A binder at this site on the Uma2 family endonuclease from Actinoplanes had a mixed chemical problem to solve: satisfy the backbone hydrogen bonds of an exposed strand, cover the hydrophobic side chains beside it, and accommodate the charged loops around both. Every structure and binding effect described here was computed, not measured.

Target sequence: MSDQPLDLSRTWTEAEYLALGELDIRTELVDGKILVSPSPSFAHQNISRYLANALEPAAWTVGLVVAEAVDVRIGEGTIVCPDVIVGKFSWERGANDAADTVLVVEVTSPSNAGWDRSGKMERYAAARIPWYLLAEPGKPDLRTVSLRLLRLDGTHYRTHAFAGPDEVLTSDEPFPINIHARKLIRPSA

Starting minibinder, 93 residues: HAARSARFLRQLRQIIRVARRIERKSSIPLDVVLEPPAGAGGPSPRTLEALRDALVRAVRSGLSDDEAAQEVERFSPGDDADFVLVIQPRRRR

Predicted starting complex, target first:
């Protein structure tokens, strides 16, 4: 890949992107290009919500806040929207900063493109976000979920803890985590 | 197959609606790019190019979001192909 100057005529600035406001679908800015994600499934939305609920009480014990689906600036020209974040966030800021982010949570979907999936993990590592939690719903019917907690080790993430569908994800870091994987999937009503 | 076609058409409608909204709000003409998944057996480059060209035409058409999506759906690769929609500005040079 050549090391050429960025052609600003083909990129959105962060200001231009943020000025677009609400777009009725999840978008992200990646290297000055707007990525459009399909609407998440019911299962994805519920797993994300249950993960936030499970993380919040423990995060509070160490002075951290949990937020869902909010913008995080992780590099110049790159503003992503993780499913859940945990960190030290200010009510007065527009976009949250990677430097204040302790943990990013992503729930995978069947339509993950390699560009989005592996590129996001590498970008979080480059932004020096110390913890990454990956939730992977089981195929084909999304009735299970496995959990992988990863810790930044040098320039890459390494697995710190793992829980299969019937297991409990347990870790003392970044704060006391105890998430029953089977409780992330519940029938409605 | 029919369920996958309906999902693809719904995604196309969402894509066209969002692209049109971005162009309106920014007043900047857009380019659309479709990126295949890394390493996976996705649609051929020729198929992605045809689909992208159809998307660009559809976004610029006078058709409703639904009608525009139907025009693009005719260029469907036939399978539930995975790709990423990337929107770039097209600034004058």
């Amino acid at each position: 890949m050549s090391d050429q100057p960025l052609d600003l005529s083909r990129t959105w600035t962060e200001a231009e992107y943020l000025a677009l406001g609400e777009l009725d679908i999840r978008t992200e800015l990646v290297d000055g290009k707007i990525l459009v994600s399909p609407s998440p499934s019911f299962a994805h939305q519920n797993i994300s919500r249950y993960l936030a609920n499970a993380l919040e009480p423990a995060a509070w014990t160490v002075g951290l806040v949990v937020a869902e689906a909010v913008d995080v600036r992780i590099g110049e020209g790159t503003i992503v929207c993780p499913d859940v974040i945990v960190g030290k966030f200010s009510w007065e800021r527009g976009a949250n900063d990677a430097a204040d982010t302790v943990l990013v949570v992503e729930v995978t979907s069947p339509s993950n493109a390699g560009w989005d999936r592996s590129g996001k993990m590498e970008r979080y590592a480059a932004a020096r976000i110390p913890w990454y939690l990956l939730a992977e719903p089981g195929k084909p019917d999304l009735r299970t979920v496995s959990l992988r907690l990863l810790r930044l080790d040098g320039t890459h993430y390494r697995t710190h803890a793992f829980a299969g569908p019937d297991e409990v994800l347990t870790s003392d870091e970044p704060f006391p985590i105890n998430i029953h994987a089977r409780k992330l999937i519940r029938p409605s009503a | 197959h029919a369920a996958r076609s309906a999902r693809f058409l719904r995604q196309l409608r969402q894509i066209i609606r969002v692209a049109r909204r971005i162009e309106r709000k920014s007043s900047i003409p857009l380019d659309v790019v479709l990126e295949p998944p890394a390493g996976a057996g996705g649609p051929s480059p020729r198929t992605l190019e045809a689909l992208r060209d159809a998307l660009v035409r559809a976004v610029r058409s006078g058709l409703s979001d639904d009608e525009a999506a139907q025009e693009v759906e005719r260029f469907s690769p036939g399978d539930d192909a995975d790709f990423v929609l990337v929107i770039q500005p097209r600034r004058r040079r």

In the starting model, the binder's first helix lay across target W12, L20, L23 and I25, while its second strand paired with target I34 and V36. Each mutant was built on, and compared with, the working design, meaning the best one up to that point.

The first mutant combined Q14E, S26G and P89F, and predicted affinity decreased sharply. Binder Q14 had hydrogen-bonded to target S39, while S26 and P89 had both rested against target W12. The mutant could not be placed reliably, so any explanation is tentative, but glycine may have weakened the helix and phenylalanine may have crowded the proline's niche.

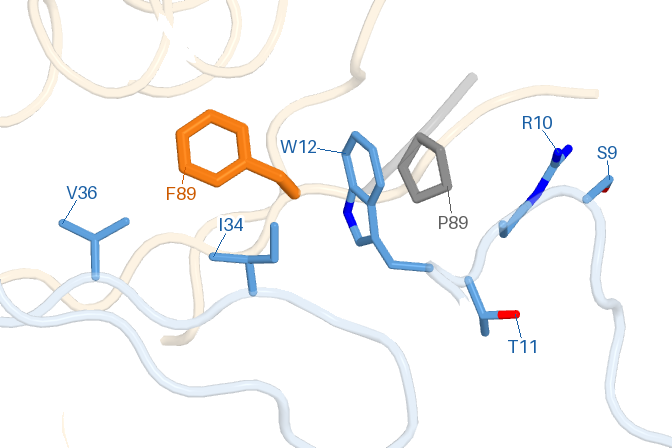
P89F overlaid on the earlier pose near target R10, T11 and W12, with the old side chain gray, the new one orange and target residues blue. In every panel, a dashed line is a polar contact in that particular model; the text counts only contacts that most of the models share.

With L85F and I87V in the second strand, predicted affinity decreased. Backbone pairing survived, but F85 lost the leucine's packing against target V36, and V87 touched target I34 instead of V36. This suggested that side-chain fit mattered even with the strands paired.

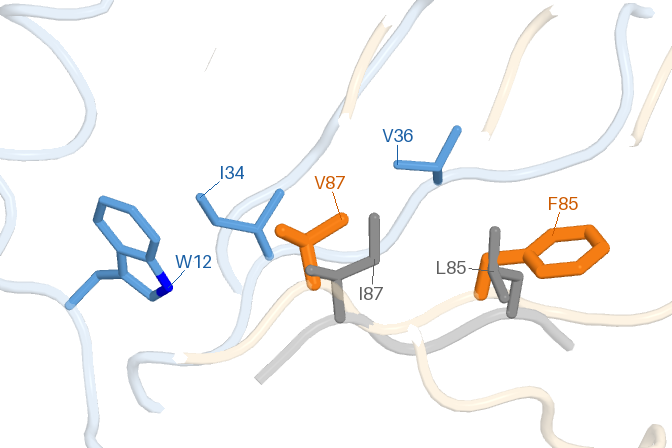
L85F and I87V beside target W12, I34 and V36.

V18L with R93S brought a large decrease in predicted affinity. On the helix, leucine reached target L23 and V36 in addition to I25. At the binder's tail, serine gave up the arginine's salt bridge to target D7 and hydrogen bond to S9. Either that loss outweighed the added packing or the larger leucine fitted poorly; the pair could not distinguish these possibilities.

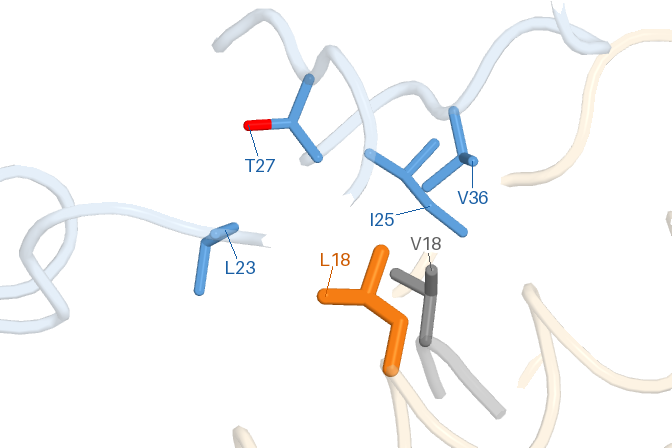
V18L among target L23, I25, T27 and V36.

Next came R21Q and K25R, which increased predicted affinity. Binder R21 had formed a salt bridge with target D24, whereas glutamine hydrogen-bonded to that residue's backbone and side chain and still leaned on target L23. R25 preserved the lysine's hydrogen bonds to the backbone of target L20 and E22, and binder R17 and V18 gained packing. Hydrogen-bond geometry may have suited this loop better than simple charge pairing, though neither replacement was tested alone. This mutant became the working design.

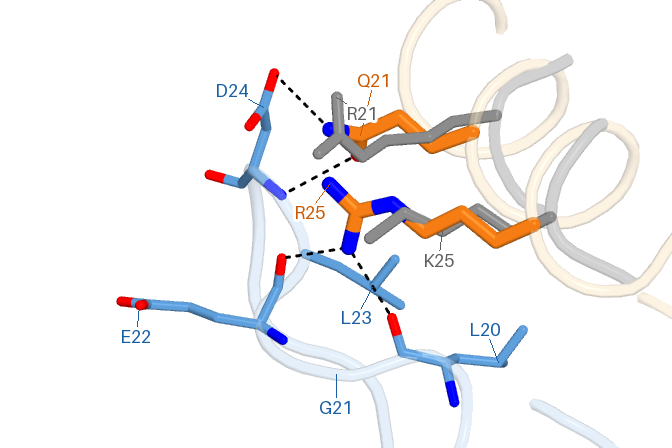
R21Q and K25R along target L20 through D24.

After R25N, P89V and R91Y, predicted affinity fell steeply. The shorter N25 no longer reached target E22, V89 lost target R10 and T11, and Y91 traded a salt bridge with target E16 for packing on R10. The binder shifted, and its L85 lost backbone pairing with target V36, so the disruption extended beyond the replaced positions.

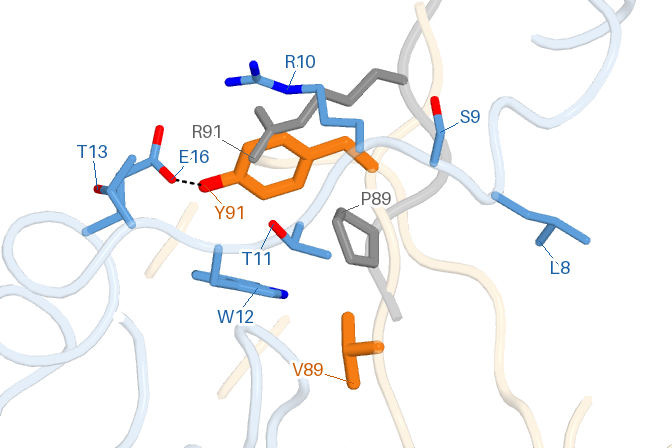
P89V and R91Y near target R10, T11, W12 and E16.

The mutant carrying R25Q, S26Y and I87L showed a large decrease in predicted affinity. Q25 lost the arginine's hydrogen bonds to the target backbone, and Y26 met target L20 where serine had met W12, although L87 kept the strand paired. The pose moved and binder Q21 lost its hydrogen bonds to target D24, pointing to a poorly seated helix.

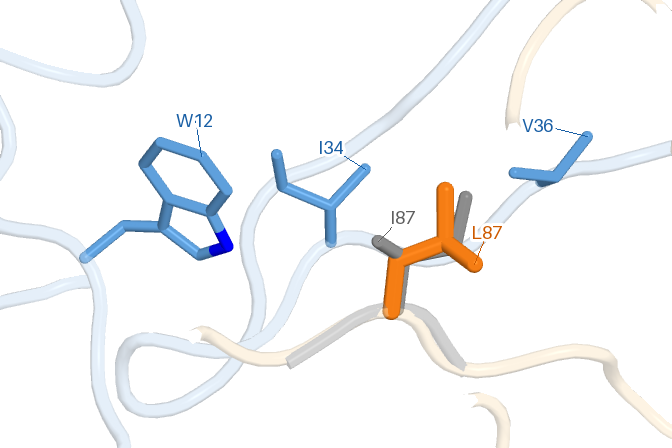
I87L beside target W12, I34 and V36.

Combining P37M, Q88M and P89G lowered predicted affinity. M37, at a previously unengaged loop position, only grazed target S111. M88 exchanged packing on target K33 for backbone hydrogen bonds to W12 and I34. G89 retained little of the proline's contact with target R10 through W12, and losing that ring's surface and rigidity plausibly outweighed the new bonds.

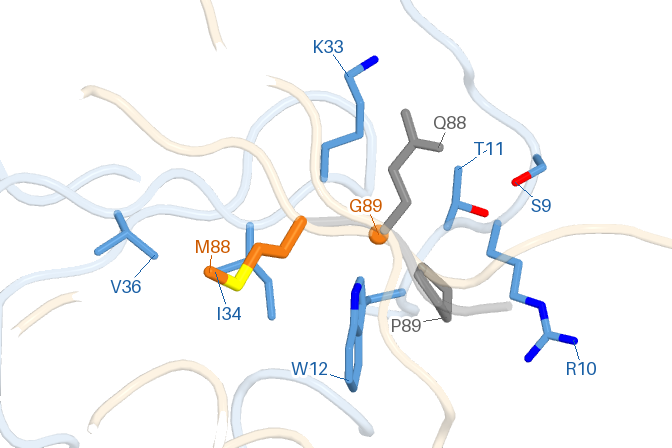
Q88M and P89G near target R10, W12, K33 and I34.

V18E and D31N together decreased predicted affinity greatly, leaving no trustworthy pose. Binder V18 had sat among target L23, I25 and V36, where burying a carboxylate would probably be costly. Neutral asparagine also could not reproduce the salt bridge from binder D31 to target R10.

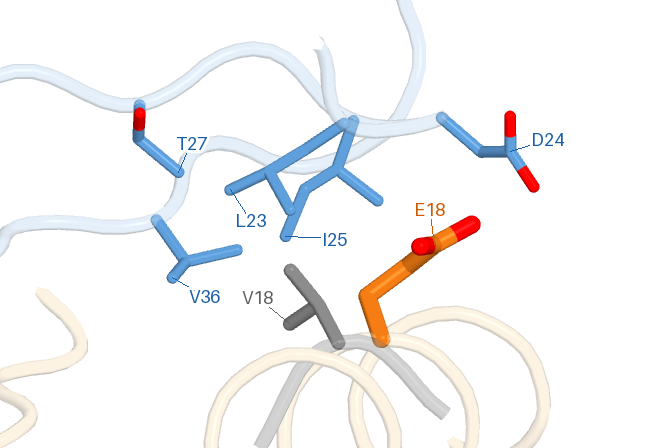
V18E with target L23, D24, I25 and V36.

For D82T, I87M and R91Y, the result was much lower predicted affinity. T82 made firmer contact with target S111, and M87 kept the isoleucine's contacts. Y91 engaged target R10 but gave up the E16 salt bridge, while binder D31 lost its own bridge to target R10. Both mutants containing Y91 shifted pose, hinting that the ring fitted this loop poorly.

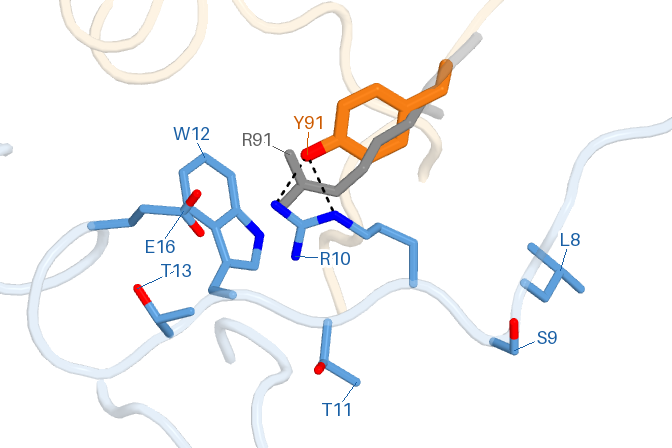
R91Y near target L8 through T13 and E16.

Introducing Q14R, I15Y and Q88V raised predicted affinity. Binder I15 had made no consistent target contact, but tyrosine packed against target V36 and hydrogen-bonded to its backbone. A ring tipped with a hydroxyl plausibly suited a strand offering both greasy surface and polar backbone. R14 still contacted target I25 and S39, and V88 added target R10 to its K33 contact, so tyrosine could not take sole credit. All three replacements entered the working design.

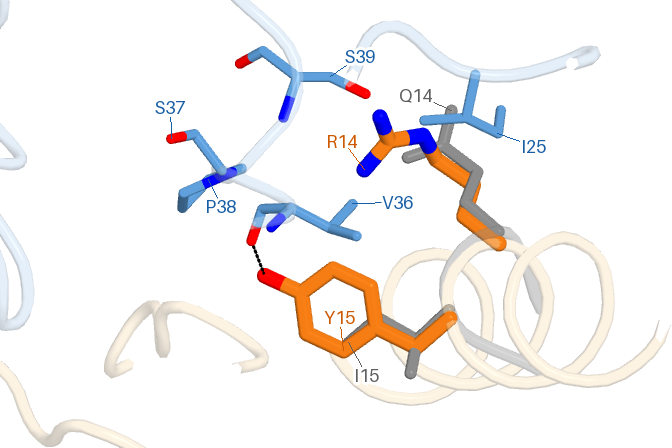
Q14R and I15Y beside target I25 and V36 through S39.

V18T, L30F and E35D left predicted affinity essentially unchanged. T18 kept target V36 but lost L23 and I25. In the binder's first strand, F30 settled against target W12, which leucine had only brushed, and D35 gained a hydrogen bond to the backbone of target G114. Gains and losses may have cancelled, and the replacements were not kept.

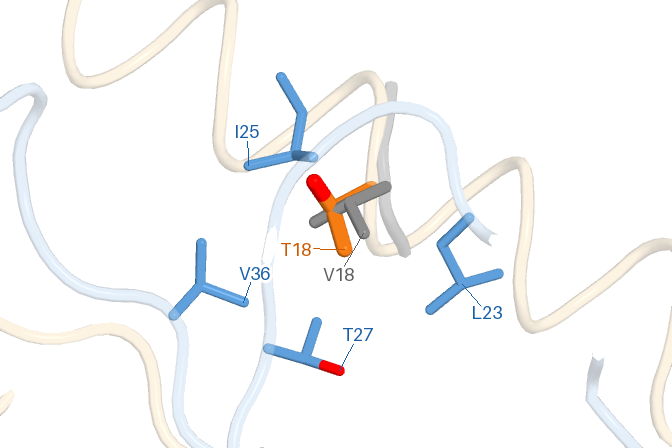
V18T among target L23, I25, T27 and V36.

With D82Q and V84I, predicted affinity held about level. Q82 contacted target P38 and S111 as aspartate had, and I84 covered target L35 as valine had, consistent with some tolerance at both positions. The working design stayed as it was.

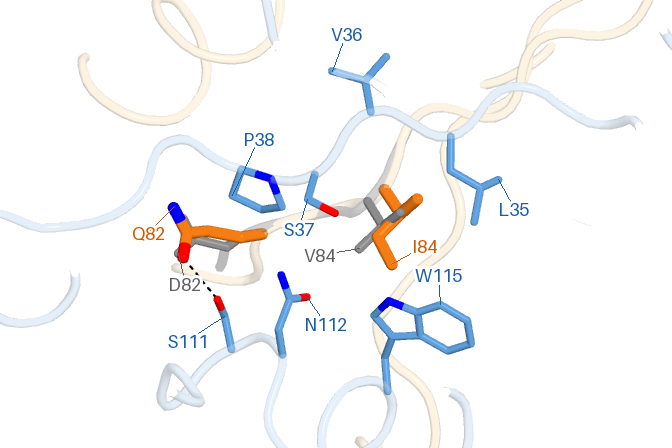
D82Q and V84I near target L35, P38 and S111.

Pairing E35L with D82Q caused a steep decrease in predicted affinity. The binder moved, Q82 left target P38 and S111, and binder R14 and R17 lost their polar links to target S39 and D24. Because D82Q had just been tolerated, suspicion fell on E35L or the combination. However, neither glutamate nor leucine at binder position 35 steadily touched the target, so the contacts did not explain the shift.

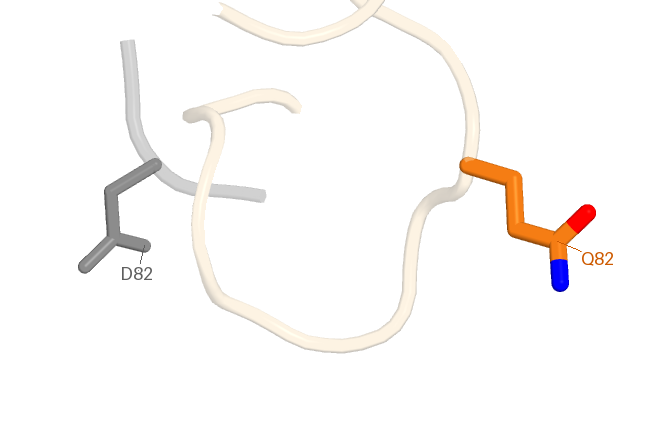
D82Q, with the old binder overlaid on the new pose and no target residue close enough to draw.

The loop replacements A38P and F83I made little difference to predicted affinity and were not retained. Binder position 38 skimmed target G114 before and after, while position 83 kept a faint contact with target P38 and lost one with V36. There was apparently little interaction to lose.

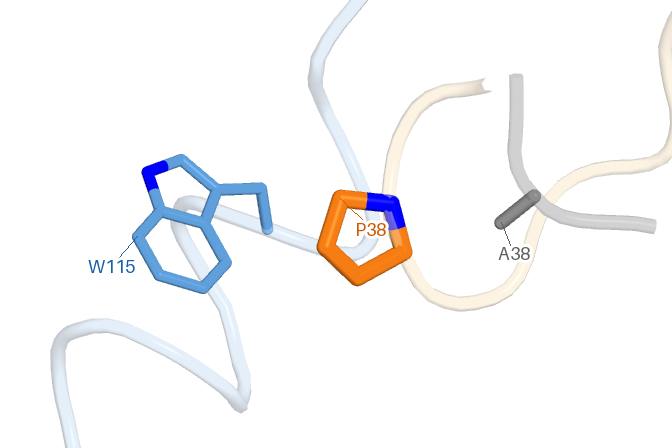
A38P near target W115, with the old binder overlaid on the new pose.

When V86I, I87M and R91Q were combined, predicted affinity remained about the same. I86 still covered target K33 and L35, and M87 kept its backbone bonds while adding packing on target I34. Q91 lost the salt bridge to target E16, so that bridge seemed dispensable here, or was compensated. The working design was unchanged.

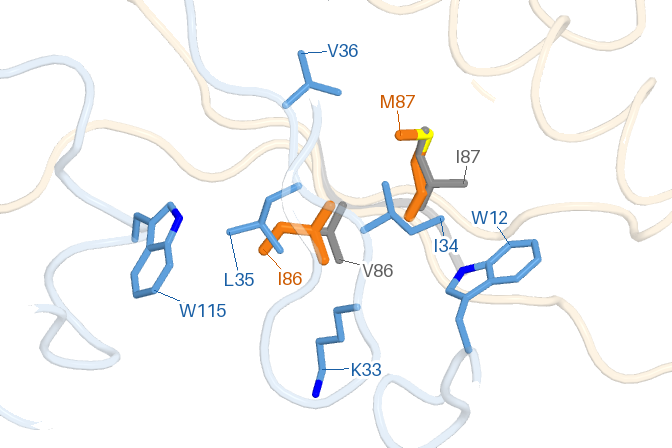
V86I and I87M beside target W12 and K33 through V36.

R14K, I87W and R91S decreased predicted affinity substantially. K14 preserved the arginine's contacts, and S91 lost much the same ones as the tolerated Q91. W87 packed against target I34 and V36, but binder Y15 lost its hydrogen bond to target V36, and binder L85 its packing there. Crowding by the tryptophan was therefore a reasonable inference.

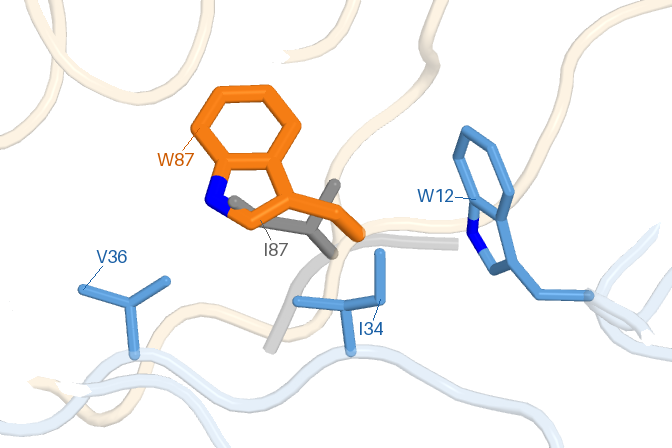
I87W beside target W12, I34 and V36.

The combination of R14L, Y15D and I22V sharply reduced predicted affinity, and no reliable pose emerged. Judging from the old contacts, leucine could not supply a side-chain hydrogen bond to target S39, and aspartate put charge where a ring had covered target V36. Valine shortened a side chain nestled among target W12, L20, L23 and I34.

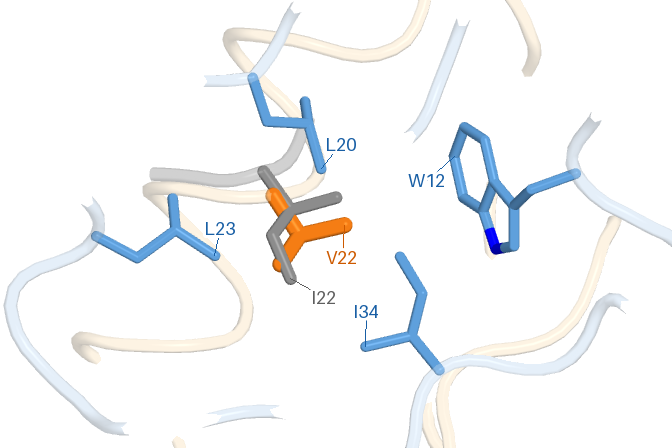
I22V overlaid on the earlier pose among target W12, L20, L23 and I34.

The best design overall carried Q14R, I15Y, R21Q, K25R and Q88V, with higher predicted affinity than the start and a confidently modelled interface.

Final sequence: HAARSARFLRQLRRYIRVARQIERRSSIPLDVVLEPPAGAGGPSPRTLEALRDALVRAVRSGLSDDEAAQEVERFSPGDDADFVLVIVPRRRR

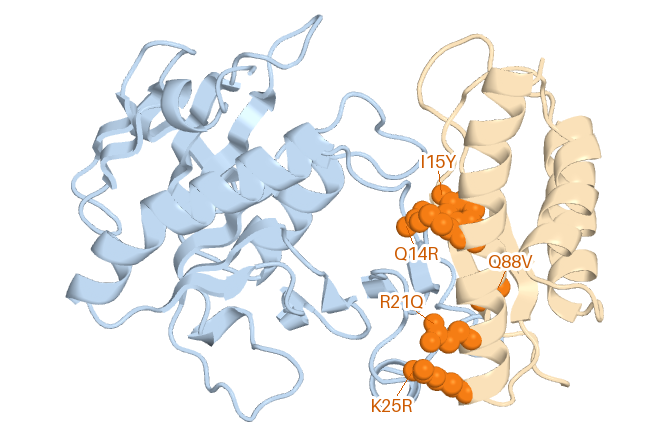
The final complex, with the target pale blue, the binder pale orange and side chains that differ from the start as orange spheres.

Since replacements always came in groups, preferences at single positions remained inferences. On the binder's helix, the predictions favored compact hydrophobic residues at 18 and 22 against the patch around target L23, and tyrosine at 15 reaching target V36. Around these, they favored R14 bonding to target S39, and R17, Q21 and R25 engaging the target's L20 to D24 segment. Along the binder's strand, they favored backbone pairing through 85 and 87, medium-sized aliphatic side chains from 84 to 88, and proline at 89 against target W12. Tail arginines at 91 and 93 complemented target E16 and D7, although R91 was replaceable in one combination. The predictions argued against acidic residues at 14, 15 or 18, shorter side chains at 25, and aromatic bulk at 85, 87, 89 or 91.